The target is a thiamine-binding protein domain-containing protein from Negativicutes, and the sequence shown may be just one domain of it.

Target sequence: MNTLIALCIAPCGTGDEYAADVAEIVDIIRRSGLKSRTNSMFTEIEGEWDEVMSVVKKATFHFAERGIRTEVIMKADIRPGHTNMMTRKVAAVEDILKK

The starting binder is a nanobody, numbered sequentially along its chain rather than by an antibody scheme: QVQLQESGGGLVMTGGSLRLSCAVSGRTDSIESMAWFRQAPGKEREFVSGMILFIGRTYSADSVKDRFTISRDKTKNTVYLQMNSLKPEDTAVYYCAAAKEYEGSLLTSPGFYDYWGQGTQVTVSS

The site spans the target's helical residues Ile28, Arg31, Ser32, Glu51, Ser54, Val55 and Lys58, with Gly33 and Leu34 in a loop and Gly47 and Glu48 in a strand. All structures and effects here are computed, not measured, and real binding may differ. Each mutant is built on and compared with the reference, the best design up to that point.

## Mutant 1: I55Q+Y102W

The binder's Ile55, in CDR2, rests against the target's Ser32, Glu51 and Val55. Its Tyr102, in CDR3, contacts Arg31, Ser32 and Lys58, hydrogen-bonds to Ile28's backbone, and uses its own backbone to bond with Arg31. The variant's predicted affinity drops sharply, and it finds no reliable placement. Added polarity at 55 or added bulk at 102 could be responsible.

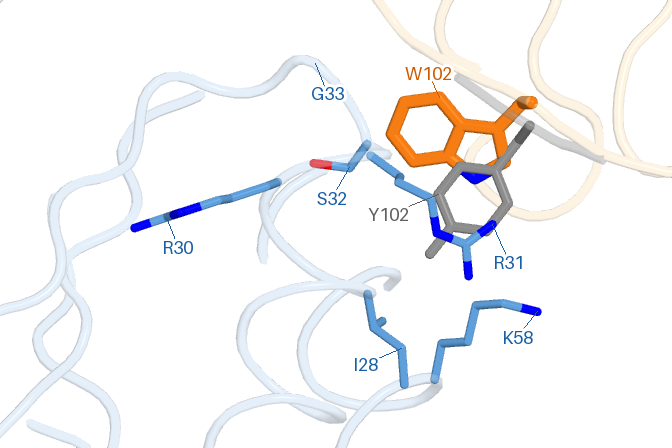
Y102W overlaid on the reference pose near target Ile28, Arg31, Ser32 and Lys58, with the old side chain gray, the new one orange and target residues blue. Dashes in these pictures mark polar contacts in a single prediction; a bond that most other predictions lack is treated as absent in the text.

## Mutant 2: R57Y+Y59T

In CDR2, Arg57 lies against the target's Leu34 and forms a salt bridge with Glu51, while Tyr59 only grazes Ser32 and Gly33. With both changed, the complex is predicted to form far less readily. No dependable arrangement emerges. The missing charge pair is a plausible cause, though Y59T may contribute.

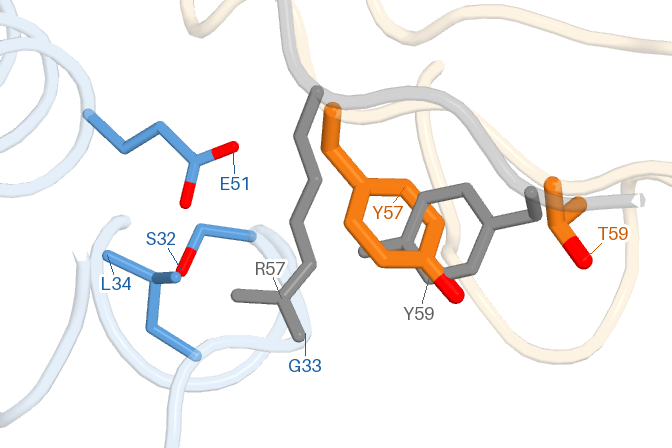
R57Y+Y59T beside target Ser32, Gly33, Leu34 and Glu51.

## Mutant 3: F54I+E101D

The binder's Phe54, in CDR2, covers the target's Ser54, Val55 and Lys58, and Glu101, in CDR3, pairs with Arg31. All told, this variant is expected to bind much more weakly. Its position is uncertain, and we cannot separate losing the ring from shortening the acid.

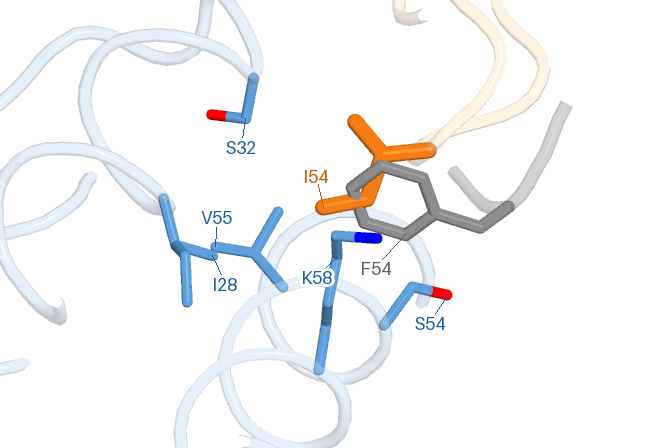
F54I beside target Ser54, Val55 and Lys58.

## Mutant 4: Y102P

Tyr102 engages the target's Arg31 through both ring and backbone, and also reaches Ile28, Ser32 and Lys58. After Y102P, the binder shows a large predicted loss in affinity and no settled binding mode. Proline has neither an aromatic ring nor a backbone NH, and it constrains the loop, any of which could undo these contacts.

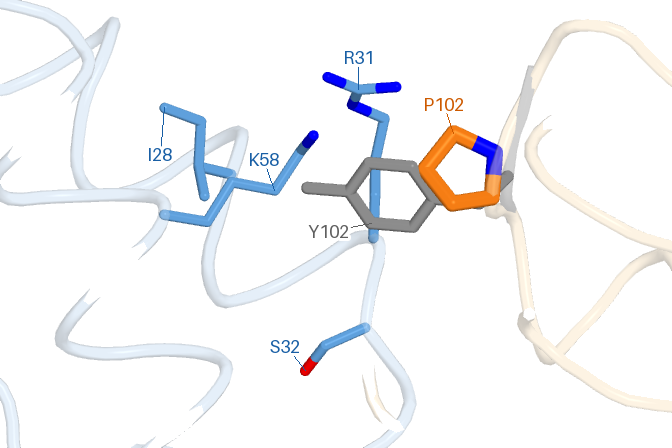
Y102P overlaid on the reference pose near target Ile28, Arg31, Ser32 and Lys58.

## Mutant 5: I55V+E103D

The binder's Ile55 touches the target's Ser32, Glu51 and Val55, and Glu103, in CDR3, leans on Arg31. The short version: binding is predicted to improve, and this becomes the reference.

The new valine keeps Ser32 and Glu51 but no longer reaches the target's Val55, while Asp103 stays against Arg31. The binder's Phe54 now also makes a backbone hydrogen bond to Ser54. Each change trims one carbon while preserving the chemistry, perhaps letting the loops sit more comfortably, but neither can be credited alone.

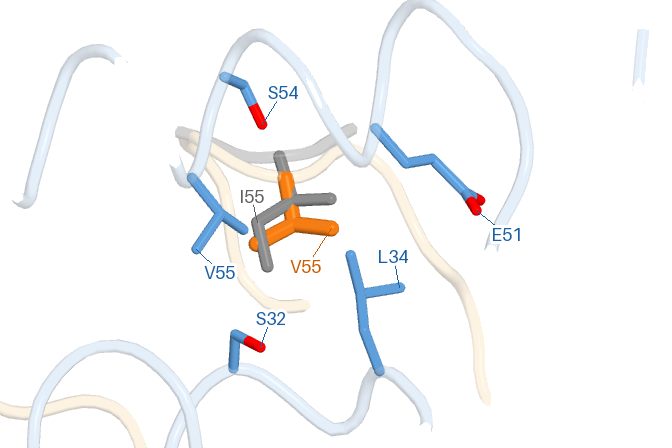
I55V beside target Ser32, Glu51 and Val55.

## Mutant 6: F54Y+R57Y

Phe54 sits on the target's Ser54, Val55 and Lys58, and Arg57 meets Leu34 and Glu51. In terms of predicted binding, the two tyrosines make the binder far inferior to the reference. It has no trustworthy docking position. A hydroxyl may fit poorly at 54, or the lost salt bridge may be to blame.

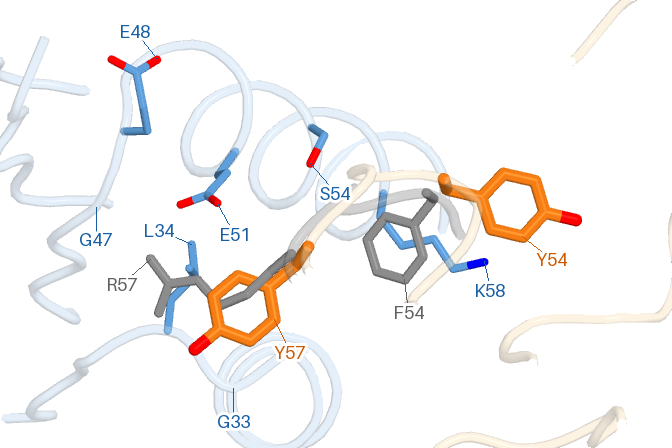
F54Y+R57Y overlaid on the reference pose near target Leu34, Glu51, Ser54 and Lys58.

## Mutant 7: F54I+R57N

The same two binder residues change: Phe54, over the target's Ser54, Val55 and Lys58, and Arg57, the partner of Glu51. The variant's computed affinity falls steeply, with no clear bound geometry. Isoleucine lacks the flat ring and asparagine is short and neutral, so both contacts may suffer.

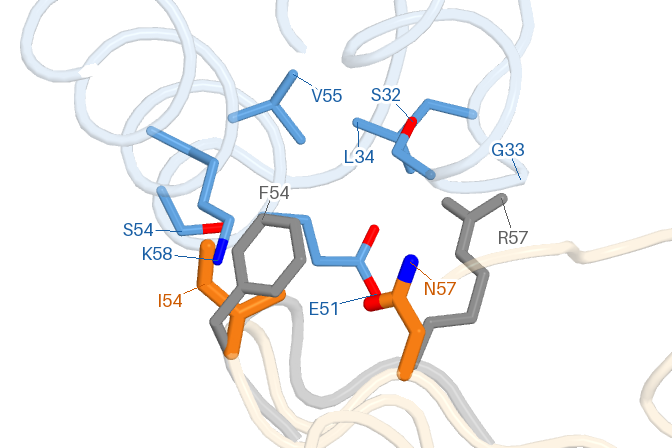
F54I+R57N beside target Leu34, Glu51, Ser54, Val55 and Lys58.

## Mutant 8: F54W+Y102Q

Phe54 and Tyr102 both touch the target's Lys58, the former also contacting Val55 and the latter Arg31. Upon these changes, the modelled complex forms much less readily, and its arrangement is unresolved. Tryptophan may be too large, or glutamine a poor substitute for a ring that can lie along the carbon stems of lysine and arginine.

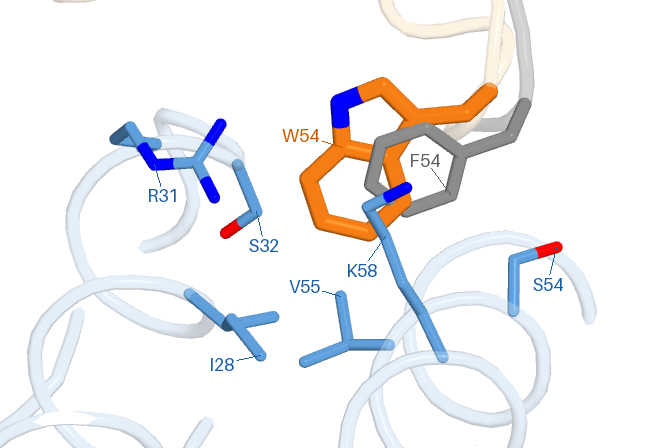
F54W beside target Ser54, Val55 and Lys58.

## Mutant 9: E32K+Y102W

The binder's Glu32, in CDR1, forms a salt bridge with the target's Lys58, which Tyr102 also touches along with Ile28, Arg31 and Ser32. Overall, the variant is predicted to bind far more weakly and cannot be placed reliably. Lysine facing lysine should repel, but Y102W also appears in mutant 1, so charge reversal need not be the cause.

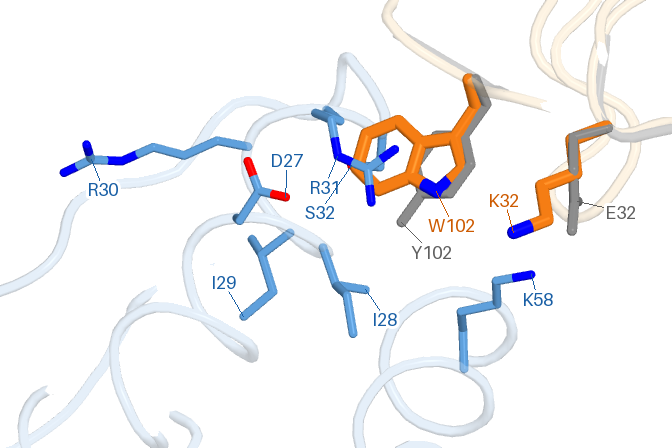
E32K+Y102W overlaid on the reference pose near target Ile28, Arg31, Ser32 and Lys58.

## Mutant 10: F54V+R57K

Phe54 supplies the ring against the target's Val55 and Lys58, and Arg57 the charge opposite Glu51. After these changes, expect a large loss in affinity relative to the reference. No convincing complex appears. Keeping a positive charge at 57 is not enough here, although the small valine at 54 could explain the result by itself.

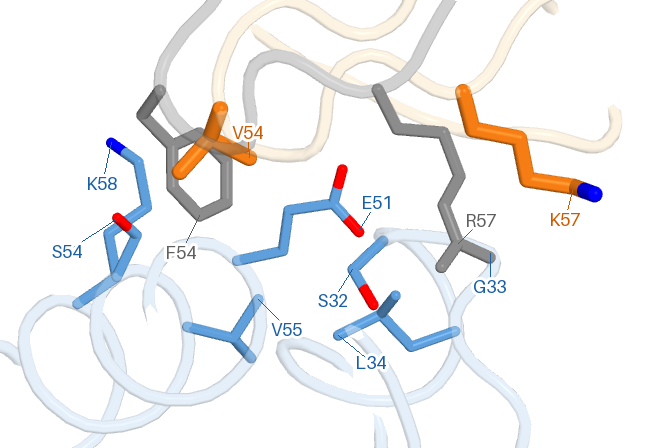
F54V+R57K beside target Glu51, Ser54, Val55 and Lys58.

## Mutant 11: D103Y+G104Y

In CDR3, Asp103 rests on the target's Arg31, and Gly104 bonds with it backbone to backbone. In short: likely much worse binding. The binder's location is left in doubt. Two adjacent rings may crowd this stretch, and an acid next to Arg31 is also lost.

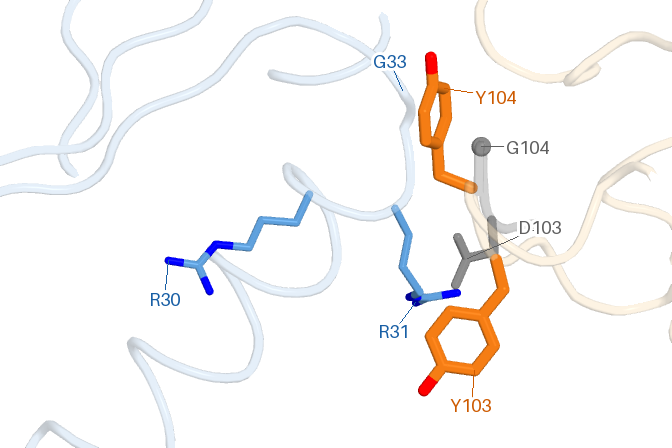
D103Y+G104Y overlaid on the reference pose near target Arg30, Arg31 and Gly33.

## Mutant 12: F54I

Only Phe54 changes, the residue that contacts the target's Ser54, Val55 and Lys58. For binding, F54I presumably leaves the design far inferior to the reference, and no stable placement is found. Being hydrophobic is apparently insufficient: a branched chain probably cannot cover this helical surface as a flat ring does. This change could account for mutants 3 and 7 as well.

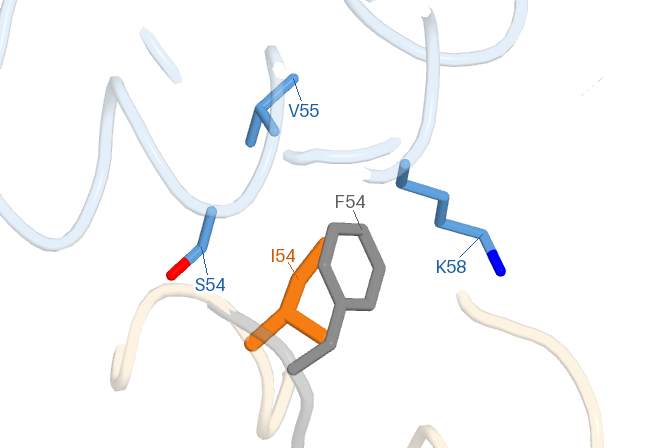
F54I beside target Ser54, Val55 and Lys58.

## Mutant 13: F54Y+E101S

Phe54 lies across the target's Ser54, Val55 and Lys58, while Glu101 holds its salt bridge to Arg31. The variant's affinity is predicted to decrease greatly, with no well-defined pose. As in mutant 6, tyrosine at 54 is a suspect, but it again comes with a second change.

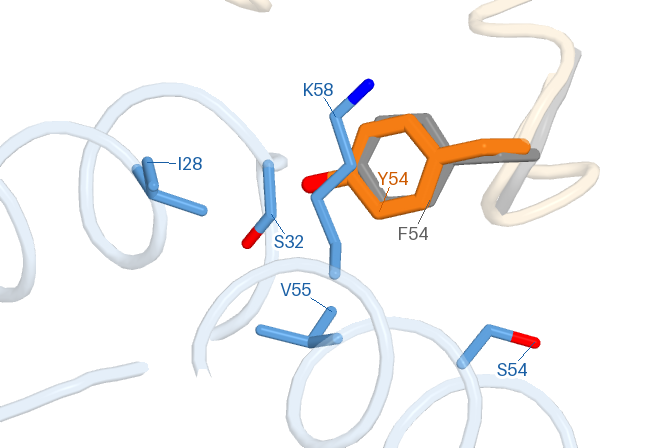
F54Y beside target Ser54, Val55 and Lys58.

## Mutant 14: Y102F+G104Q

Tyr102 hydrogen-bonds to the target's Ile28 backbone and touches Arg31, Ser32 and Lys58, and Gly104 shares a backbone bond with Arg31. With this pair, the complex is predicted to form more readily, and both changes join the reference.

Phe102 trades the hydrogen bond to Ile28 for packing against it and retains the other contacts. Gln104 preserves the backbone bond and adds contact with the target's Gly33, whose backbone now also accepts a hydrogen bond from the binder's Arg57. The tyrosine hydroxyl is thus dispensable here. The gain may come from the nonpolar ring, the added glutamine contact, or both.

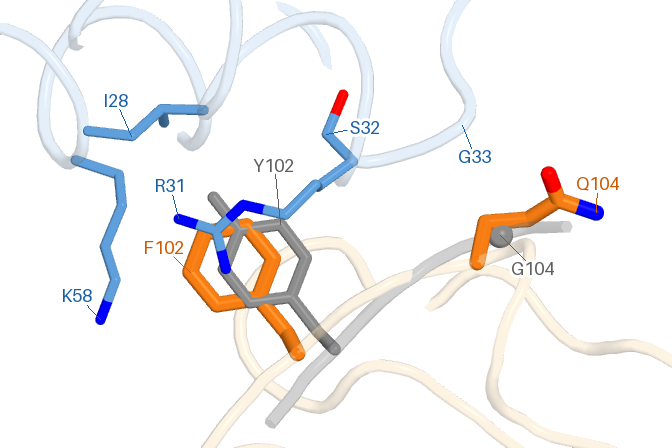
Y102F+G104Q beside target Ile28, Arg31, Ser32, Gly33 and Lys58.

## Mutant 15: R57Y+E101H

Arg57 engages the target's Gly33, Leu34 and Glu51, and Glu101 pairs with Arg31. All told, the variant is predicted to bind more weakly.

Tyr57 touches only Gly33, and His101 makes no lasting contact. The binder's Val55 picks up Leu34, but Phe54 loses its backbone bond to Ser54. Two salt bridges disappear together, so their separate costs are unknown.

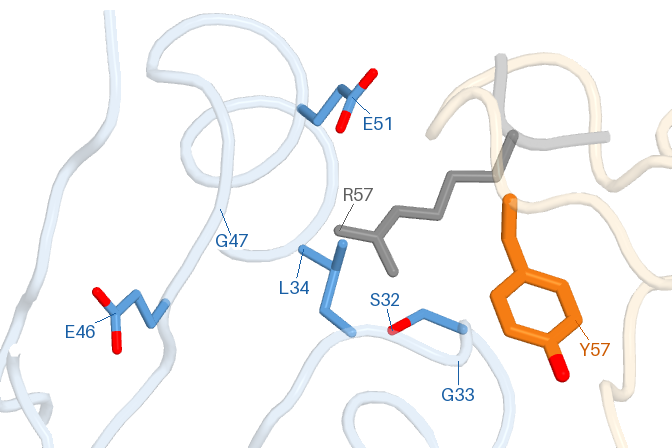
R57Y beside target Gly33, Leu34 and Glu51.

## Mutant 16: E101R

This single change reverses the charge of Glu101, the salt-bridge partner of the target's Arg31. After E101R, the binder shows a predicted gain in affinity and becomes the reference.

Arg101 has no persistent target contact, and Arg57 loses its hydrogen bond to Gly33, so the contacts do not explain the gain. The salt bridge at 101 is evidently unnecessary in this design, which makes R57Y the likelier culprit in mutant 15.

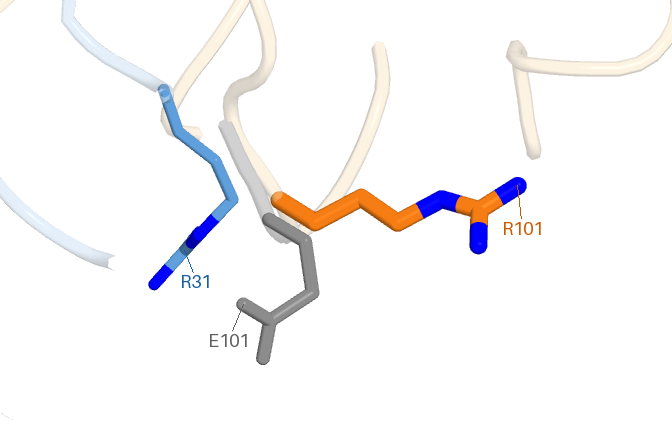
E101R beside target Arg31.

## What the target wants

The best design carries I55V+E101R+Y102F+E103D+G104Q. It is predicted to bind far better than the start, with moderate confidence in its interface.

Final sequence: QVQLQESGGGLVMTGGSLRLSCAVSGRTDSIESMAWFRQAPGKEREFVSGMILFVGRTYSADSVKDRFTISRDKTKNTVYLQMNSLKPEDTAVYYCAAAKRFDQSLLTSPGFYDYWGQGTQVTVSS

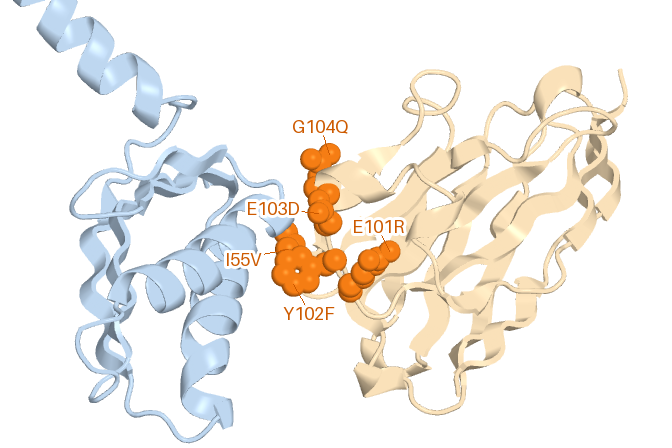
The final complex, with the target pale blue, the binder pale orange and the changed side chains as orange spheres.

The predictions favor two phenylalanines on the binder: Phe54 against the target's Ser54, Val55 and Lys58, and Phe102 against Ile28, Arg31, Ser32 and Lys58. Tyrosine also serves at 102. Beside these rings, they favor keeping Arg57 opposite Glu51 and Glu32 opposite Lys58, although neither is changed in isolation.

The target's Arg31 is held by backbone hydrogen bonds from binder positions 102 and 104, with a short acid alongside at 103. Glutamine at 104 reaches Gly33, a compact valine at 55 meets Glu51, and the untested Ile52 rests on Ser32. At 101, arginine is favored over glutamate despite making no steady contact.

The clearest changes to avoid are isoleucine at 54 and proline at 102, each strongly disfavored alone. On the weaker evidence of paired changes, the predictions also discourage the other replacements tried at 54 and 57, tryptophan or glutamine at 102, and twin tyrosines at 103 and 104.